# Side-chain substitutions in a minibinder against a gastropod LTD domain-containing protein

The target was an LTD domain-containing protein from Gastropoda.

Target sequence: MMRGEVSAKTTYQRTANGPVSISEANPEGKFILLENNATGGVRKDMNLDGWKLRRVCDNNTKRPYEYIFRNYILKPNKSVKIFARSLASQAGPNDLVYRDADTWGTGAEVATTLLNEKGEEKASHIQKTNYSQ

Starting minibinder sequence: DLLEILRDFIRKDAPKEKIRAISGTGIRKIIFERPIPSERFPNLYIRTIITINADTGTIEINQTLLYERQ

The two are predicted to dock like this:
């Protein structure tokens, strides 16, 4: 007979203002995945030059992880993974590497956000985990 | 310690494939169980309940460690 002893509740909330979304923020801190969900038209190329990924674990403002895109265009209906430095060998030719740390971090409360060059939030991926008995 | 086992499972890989594949509208639930290998708990399972609100982009995952009692 089965018996539950401990439980966890994880909530994921994703937002996007525009065609680029954070479709996955790996909970082990291995990579962040962006997708360009644009359809047709010239303005569907997304020039991310000067855009920033920011990731804060456990709402800790002392050490946010930050990555700045340089000269990068995310084509319509394409995606890109930004691997943590320890996983650079897993990055394919169309992927990027975050070279400032071996991890994107982990935690029970993790917020990953995409900011444009003006600092405006264009996408978010918020993870919260609570444990109970 | 059961809490430690649950934390480790959730951190490593629990149900991210299901999370990525979610699209459409409305609210949906997915329920499944997976065995967890353990030297101390030979019949250890995780039951996962995923509640997806595609309209708000919110996903709630409830995971419970279960074991068989003799």
């Amino acid at each position: 007979m089965m018996r539950g002893e401990v439980s966890a509740k994880t909530t994921y909330q994703r937002t996007a203002n525009g065609p680029v979304s954070i479709s996955e923020a790996n909970p082990e801190g291995k990579f962040i995945l962006l997708e360009n969900n644009a359809t047709g038209g010239v303005r569907k190329d997304m020039n991310l030059d000067g855009w920033k990924l920011r990731r804060v674990c456990d709402n800790n403002t002392k050490r946010p992880y930050e990555y700045i895109f340089r000269n990068y265009i995310l084509k319509p209906n394409k995606s890109v993974k930004i691997f943590a430095r320890s996983l650079a060998s897993q990055a394919g030719p169309n992927d990027l590497v975050y070279r400032d740390a071996d991890t994107w971090g982990t935690g029970a409360e993790v917020a990953t956000t995409l900011l444009n060059e003006k600092g405006e939030e264009k996408a978010s991926h918020i993870q919260k985990t609570n444990y109970s008995q | 310690d059961l809490l430690e086992i649950l934390r480790d499972f959730i951190r490593k890989d629990a149900p991210k494939e299901k999370i990525r594949a979610i699209s459409g509208t409305g609210i949906r639930k997915i329920i499944f169980e997976r065995p967890i290998p353990s030297e101390r708990f030979p019949n250890l399972y995780i039951r996962t309940i995923i509640t997806i609100n595609a309209d708000t982009g919110t996903i709630e995952i409830n995971q419970t460690l279960l074991y068989e009692r003799q």

All structures and binding outcomes described here were computed, and none was measured.

## 1. R20F and L65I

Modelled in complex with the target, the R20F/L65I variant seemed no different as a binder from the starting design, the initial incumbent. In binder helix 2, R20 had formed salt bridges with target E24 and E35, whereas F20 packed against target Y12. In binder strand 3, I65 kept the backbone hydrogen bond to target V6 but lost that to E5. Gains and losses may have cancelled, and neither substitution was retained.

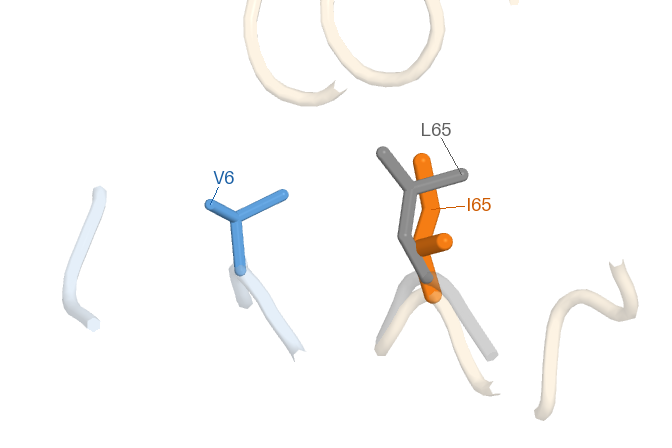
L65I beside target V6, with the old side chain in gray, the new one in orange and target residues in blue. Throughout, dashed lines are the polar contacts of just the one model drawn; the text counts only contacts that most of the models share.

## 2. I22L and Q63N

I22L with Q63N probably made no real difference to predicted affinity. Binder loop residue 22 only grazed target R14 in either form. In strand 3, the shorter N63 preserved the backbone hydrogen bond to target A8, which does not directly involve the side chain. The incumbent stood.

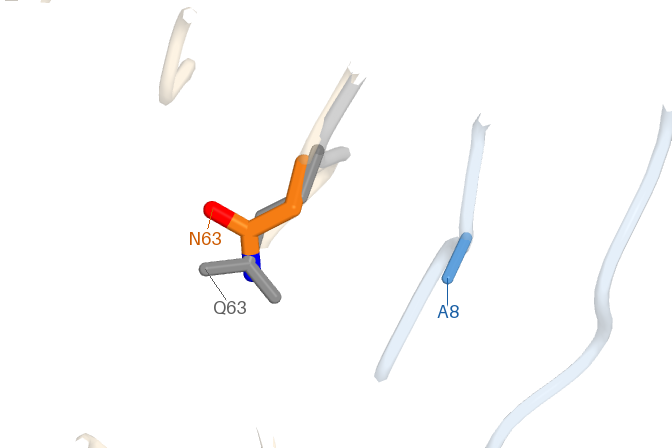
Q63N beside target A8.

## 3. L6A

Next to the incumbent, the L6A variant was predicted to bind worse. From helix 1, binder L6 had rested against target V6, S7, A8 and Y131. The alanine variant could not be placed reliably on the target, which suggested that leucine's nonpolar bulk helped seat the helix. L6 was kept.

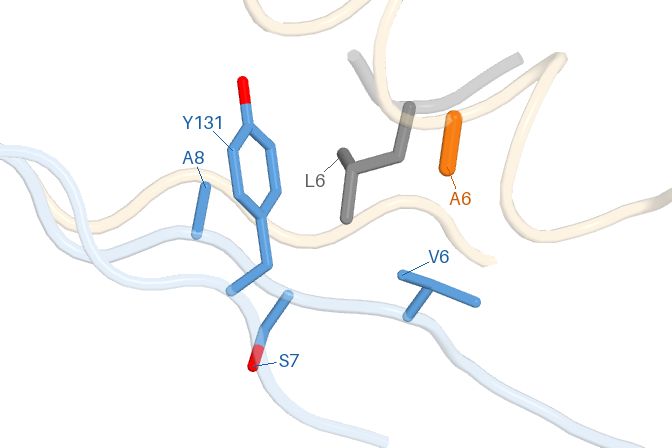
L6A with target V6, S7, A8 and Y131.

## 4. I61Y

The modelled I61Y variant appeared to be a weaker binder. In strand 3, I61 had made a backbone hydrogen bond to target T10 and packed against target Y12. Y61 instead met target K9 and T11, the pose shifted, and binder I59 lost its backbone bond to target Y12. The ring was probably too large to fit without disturbing the strand pairing, and it was discarded.

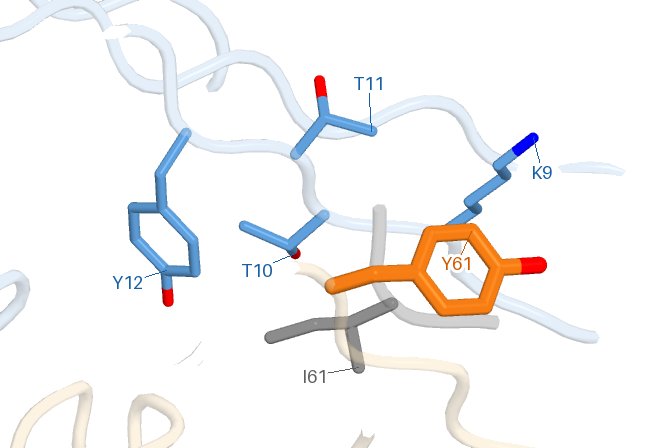
I61Y with target K9, T10, T11 and Y12.

## 5. K16F

For K16F, the prediction was essentially unchanged affinity. Binder K16, in helix 2, had only brushed target E24 and N26. F16 packed against target Y12, E24 and P27, but binder I19 lost its contact with Y12. One nonpolar contact may simply have replaced another, and the incumbent remained.

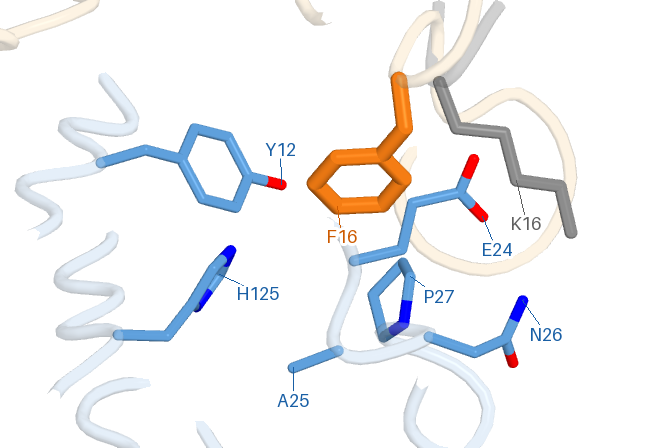
K16F with target Y12, E24, P27 and neighbouring residues.

## 6. K12E and I22L

Compared with the incumbent, the K12E/I22L variant was expected to bind equally well. In helix 1, K12 had lain at the edge of contact with target E28, and glutamate placed a like charge near it. Loop residue L22 now packed against target R14. Modest repulsion may have offset better packing, or both may have mattered little. Neither change was carried forward.

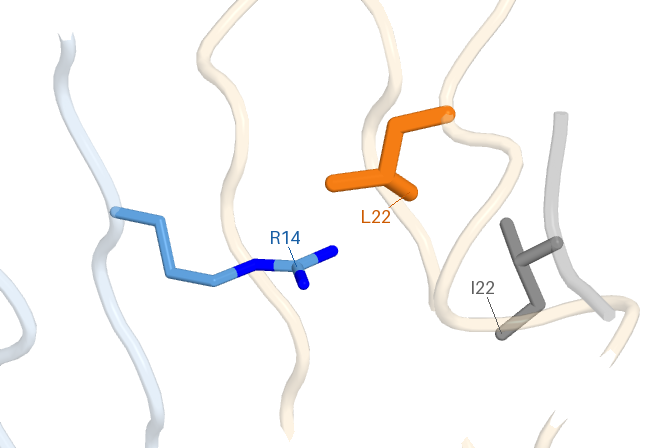
I22L beside target R14, with the old binder superimposed on the new pose.

## 7. T64G and L65W

In the model, the T64G/L65W variant was a much weaker binder. In strand 3, T64 had packed against target G4 and S7, and L65 had made backbone hydrogen bonds to target E5 and V6. No dependable binding mode emerged for the variant. Glycine tends to loosen a strand and tryptophan needs ample room, so either could have been responsible. Both were rejected.

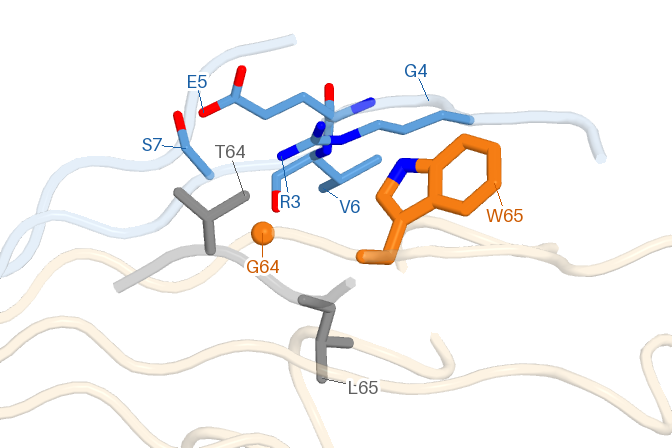
L65W and T64G with target R3, G4, E5, V6 and S7.

## 8. I59V and L65Y

The computed effect of I59V with L65Y was a probable loss of affinity. Both strand 3 residues had paired with the target backbone, I59 at Y12 and L65 at E5 and V6, and I59 had also packed against Y12. The variant's placement was uncertain. An aromatic ring at position 65 had again accompanied a loss, although the shorter V59 could have contributed. The incumbent was unchanged.

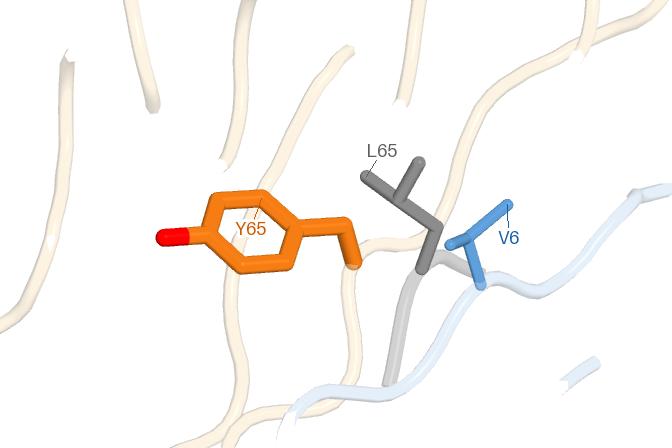
L65Y beside target V6.

## 9. E68D

Relative to the incumbent, the E68D variant was predicted to bind about as well. Near the end of strand 3, E68 had packed against target M1, whereas the shorter aspartate scarcely reached M1 or M2. Binder R69 also lost its backbone bond to target M1. This end of the pairing apparently tolerated some fraying, and E68 stayed.

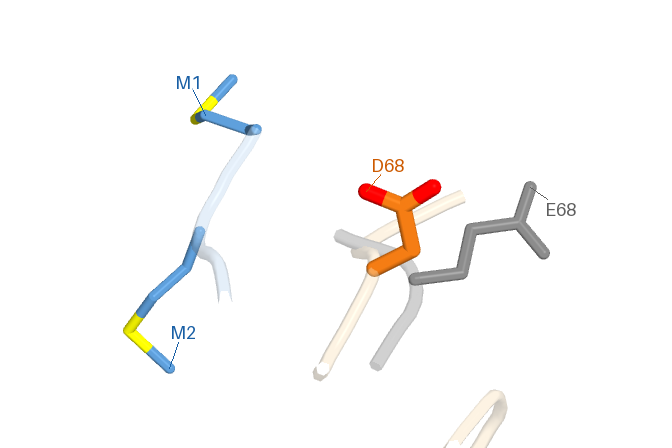
E68D with target M1 and M2.

## 10. Y67E

The Y67E variant, modelled with the target, seemed neither stronger nor weaker. In strand 3, Y67 had packed against and hydrogen-bonded to target E5. Glutamate gave up these contacts but preserved the backbone bond to target R3, suggesting that the main chain mattered more here than the ring. The substitution was not adopted.

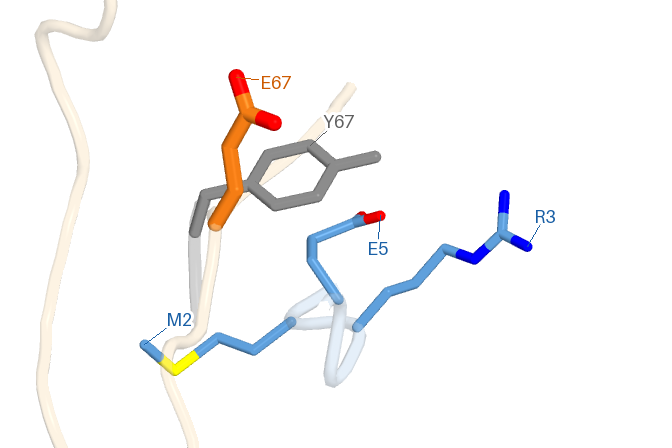
Y67E with target M2, R3 and E5.

## 11. Y67H

Y67H probably left predicted affinity where it was. Histidine kept the backbone bond to target R3, and its smaller ring still lay against target E5, though without tyrosine's hydrogen bond. Together with Y67E, this indicated a permissive position. The incumbent kept Y67.

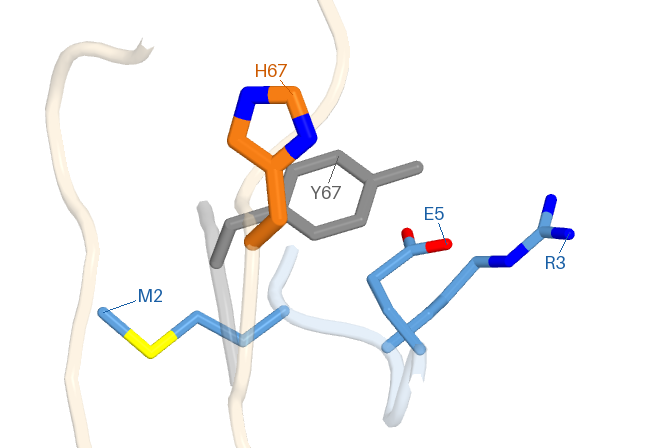
Y67H with target M2, R3 and E5.

## 12. L66E

Against the incumbent, the L66E variant was expected to bind equally well. In strand 3, L66 had made only glancing contact with target M2, R3 and G4. Glutamate formed a salt bridge with target R3 but also pressed against the negatively charged target E5. Attraction and repulsion may have balanced, and the change was set aside.

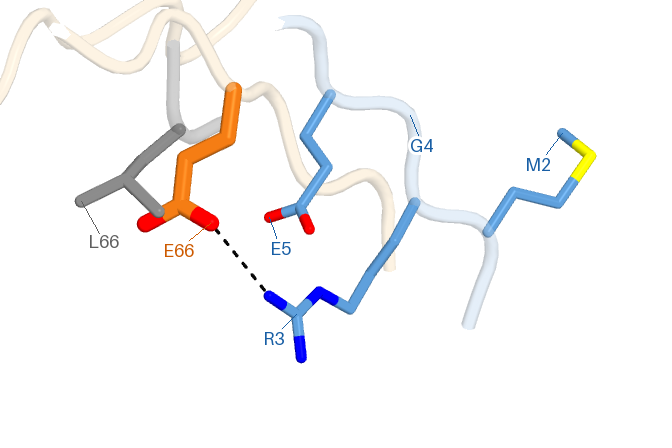
L66E with target M2, R3, G4 and E5.

## 13. I10V

Modelled in the complex, the I10V variant appeared to be a stronger binder. In helix 1, I10 had packed against target Y131, whereas valine only skimmed target A8, T10, P27, T129 and Y131. Binder I59 and E68 also lost packing, so the contacts did not explain the gain. A smaller nonpolar side chain may have let the helix settle more comfortably. This design became the incumbent.

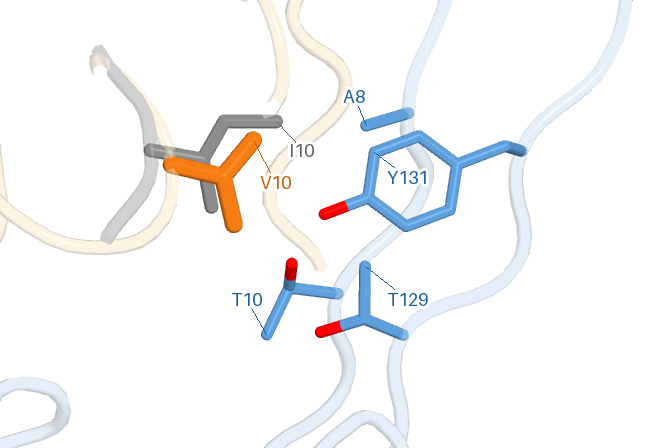
I10V with target A8, T10, T129 and Y131.

## 14. L66R

The prediction for L66R was a probable gain in affinity. In the incumbent, L66 packed against target E5; arginine instead lay near the like-charged target R3, which hardly accounted for the result. The benefit may have been indirect, since binder V10 now packed against target Y131, I59 regained target Y12, and T64 exchanged packing for a hydrogen bond at target S7. L66R joined I10V in the incumbent.

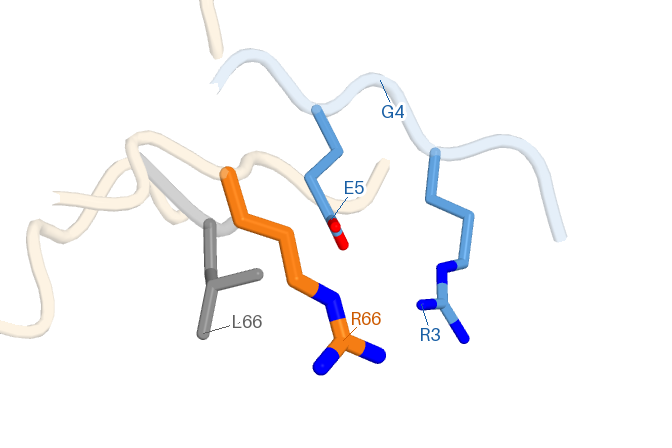
L66R with target R3, G4 and E5.

## 15. L65F

Next to the incumbent, the L65F variant was predicted to bind worse. Phenylalanine kept the backbone bond to target V6 but lost leucine's packing against it, and binder V10 lost its packing on target Y131. This lone substitution supported the inference from the tryptophan and tyrosine designs that position 65 suited aliphatic side chains better than rings. L65 was retained.

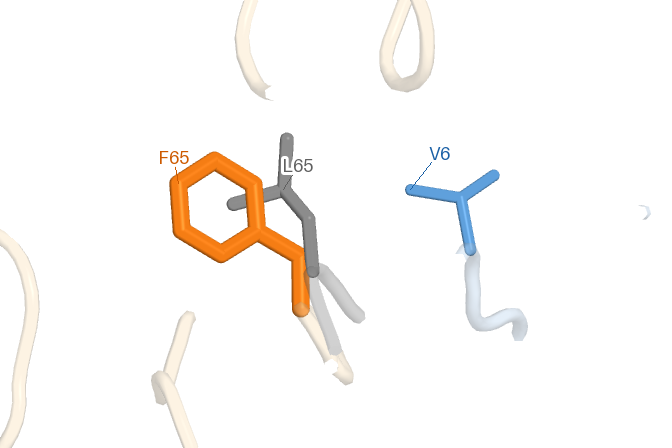
L65F beside target V6.

## 16. A14Y and T58R

The modelled A14Y/T58R variant was seemingly a stronger binder. In a binder loop, A14 had contacted target P27, whereas Y14 packed against target Y12. In strand 3, T58 had hydrogen-bonded to target Q13, whereas R58 lay against target T11. The salt bridge to target E24 passed from binder R20 to K16. Both larger side chains could have added useful packing, but their contributions were not separated. The pair entered the incumbent.

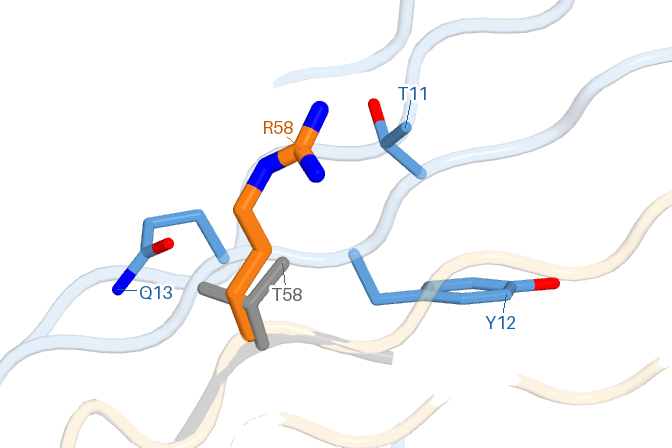
T58R with target T11, Y12 and Q13.

## 17. D8E and Q63G

D8E with Q63G probably lowered predicted affinity. Binder residue 8, in helix 1, made no consistent target contact in either form. G63 kept the backbone bond to target A8, while the salt bridge to target E24 reverted from binder K16 to R20. Since asparagine had been tolerated at position 63, glycine's flexibility was a plausible cause, although D8E could not be excluded. Neither was kept.

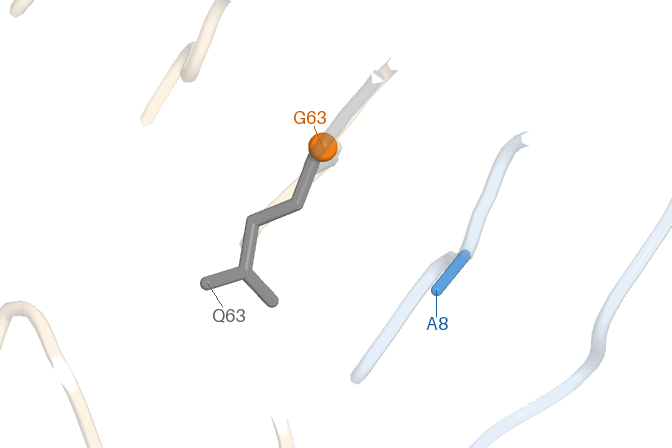
Q63G beside target A8.

## The resulting design and the target's preferences

The best design carried I10V, A14Y, T58R and L66R. It was predicted to bind far better than the starting design, with a confidently modelled interface.

Final minibinder sequence: DLLEILRDFVRKDYPKEKIRAISGTGIRKIIFERPIPSERFPNLYIRTIITINADTGRIEINQTLRYERQ

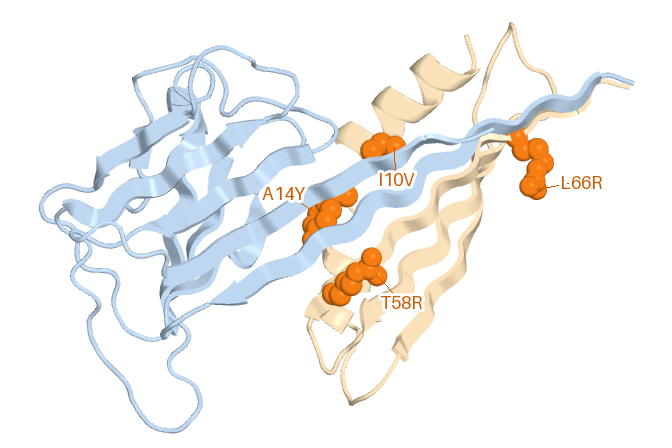
The final complex, with the target in pale blue, the binder in pale orange and side chains that differ from the start as orange spheres.

The predictions favored a binder whose strand 3 paired with the target's N-terminal strand, through backbone hydrogen bonds from I59, I61, Q63, L65, Y67 and R69. Aliphatic side chains suited this strand, with I59 and I61 against target Y12 and L65 against target V6. Helix 1 supplied further packing across target V6, A8 and Y131, where the models preferred leucine to alanine at binder position 6 and valine to isoleucine at position 10.

Around this core, they favored arginine at binder position 66, which formed a salt bridge with target E5 in the final model, and the combination of Y14 against target Y12 with R58 against target T11. Binder K16, E60 and E68 complemented the charges of target E24, K9 and R3, respectively, although replacing K16 or E68 in the starting design had made little predicted difference. Position 67 was similarly forgiving.

The predictions argued against trimming binder L6, against aromatic rings at positions 61 and 65 and, less certainly because other substitutions accompanied it, against glycine at positions 63 and 64 of the pairing strand.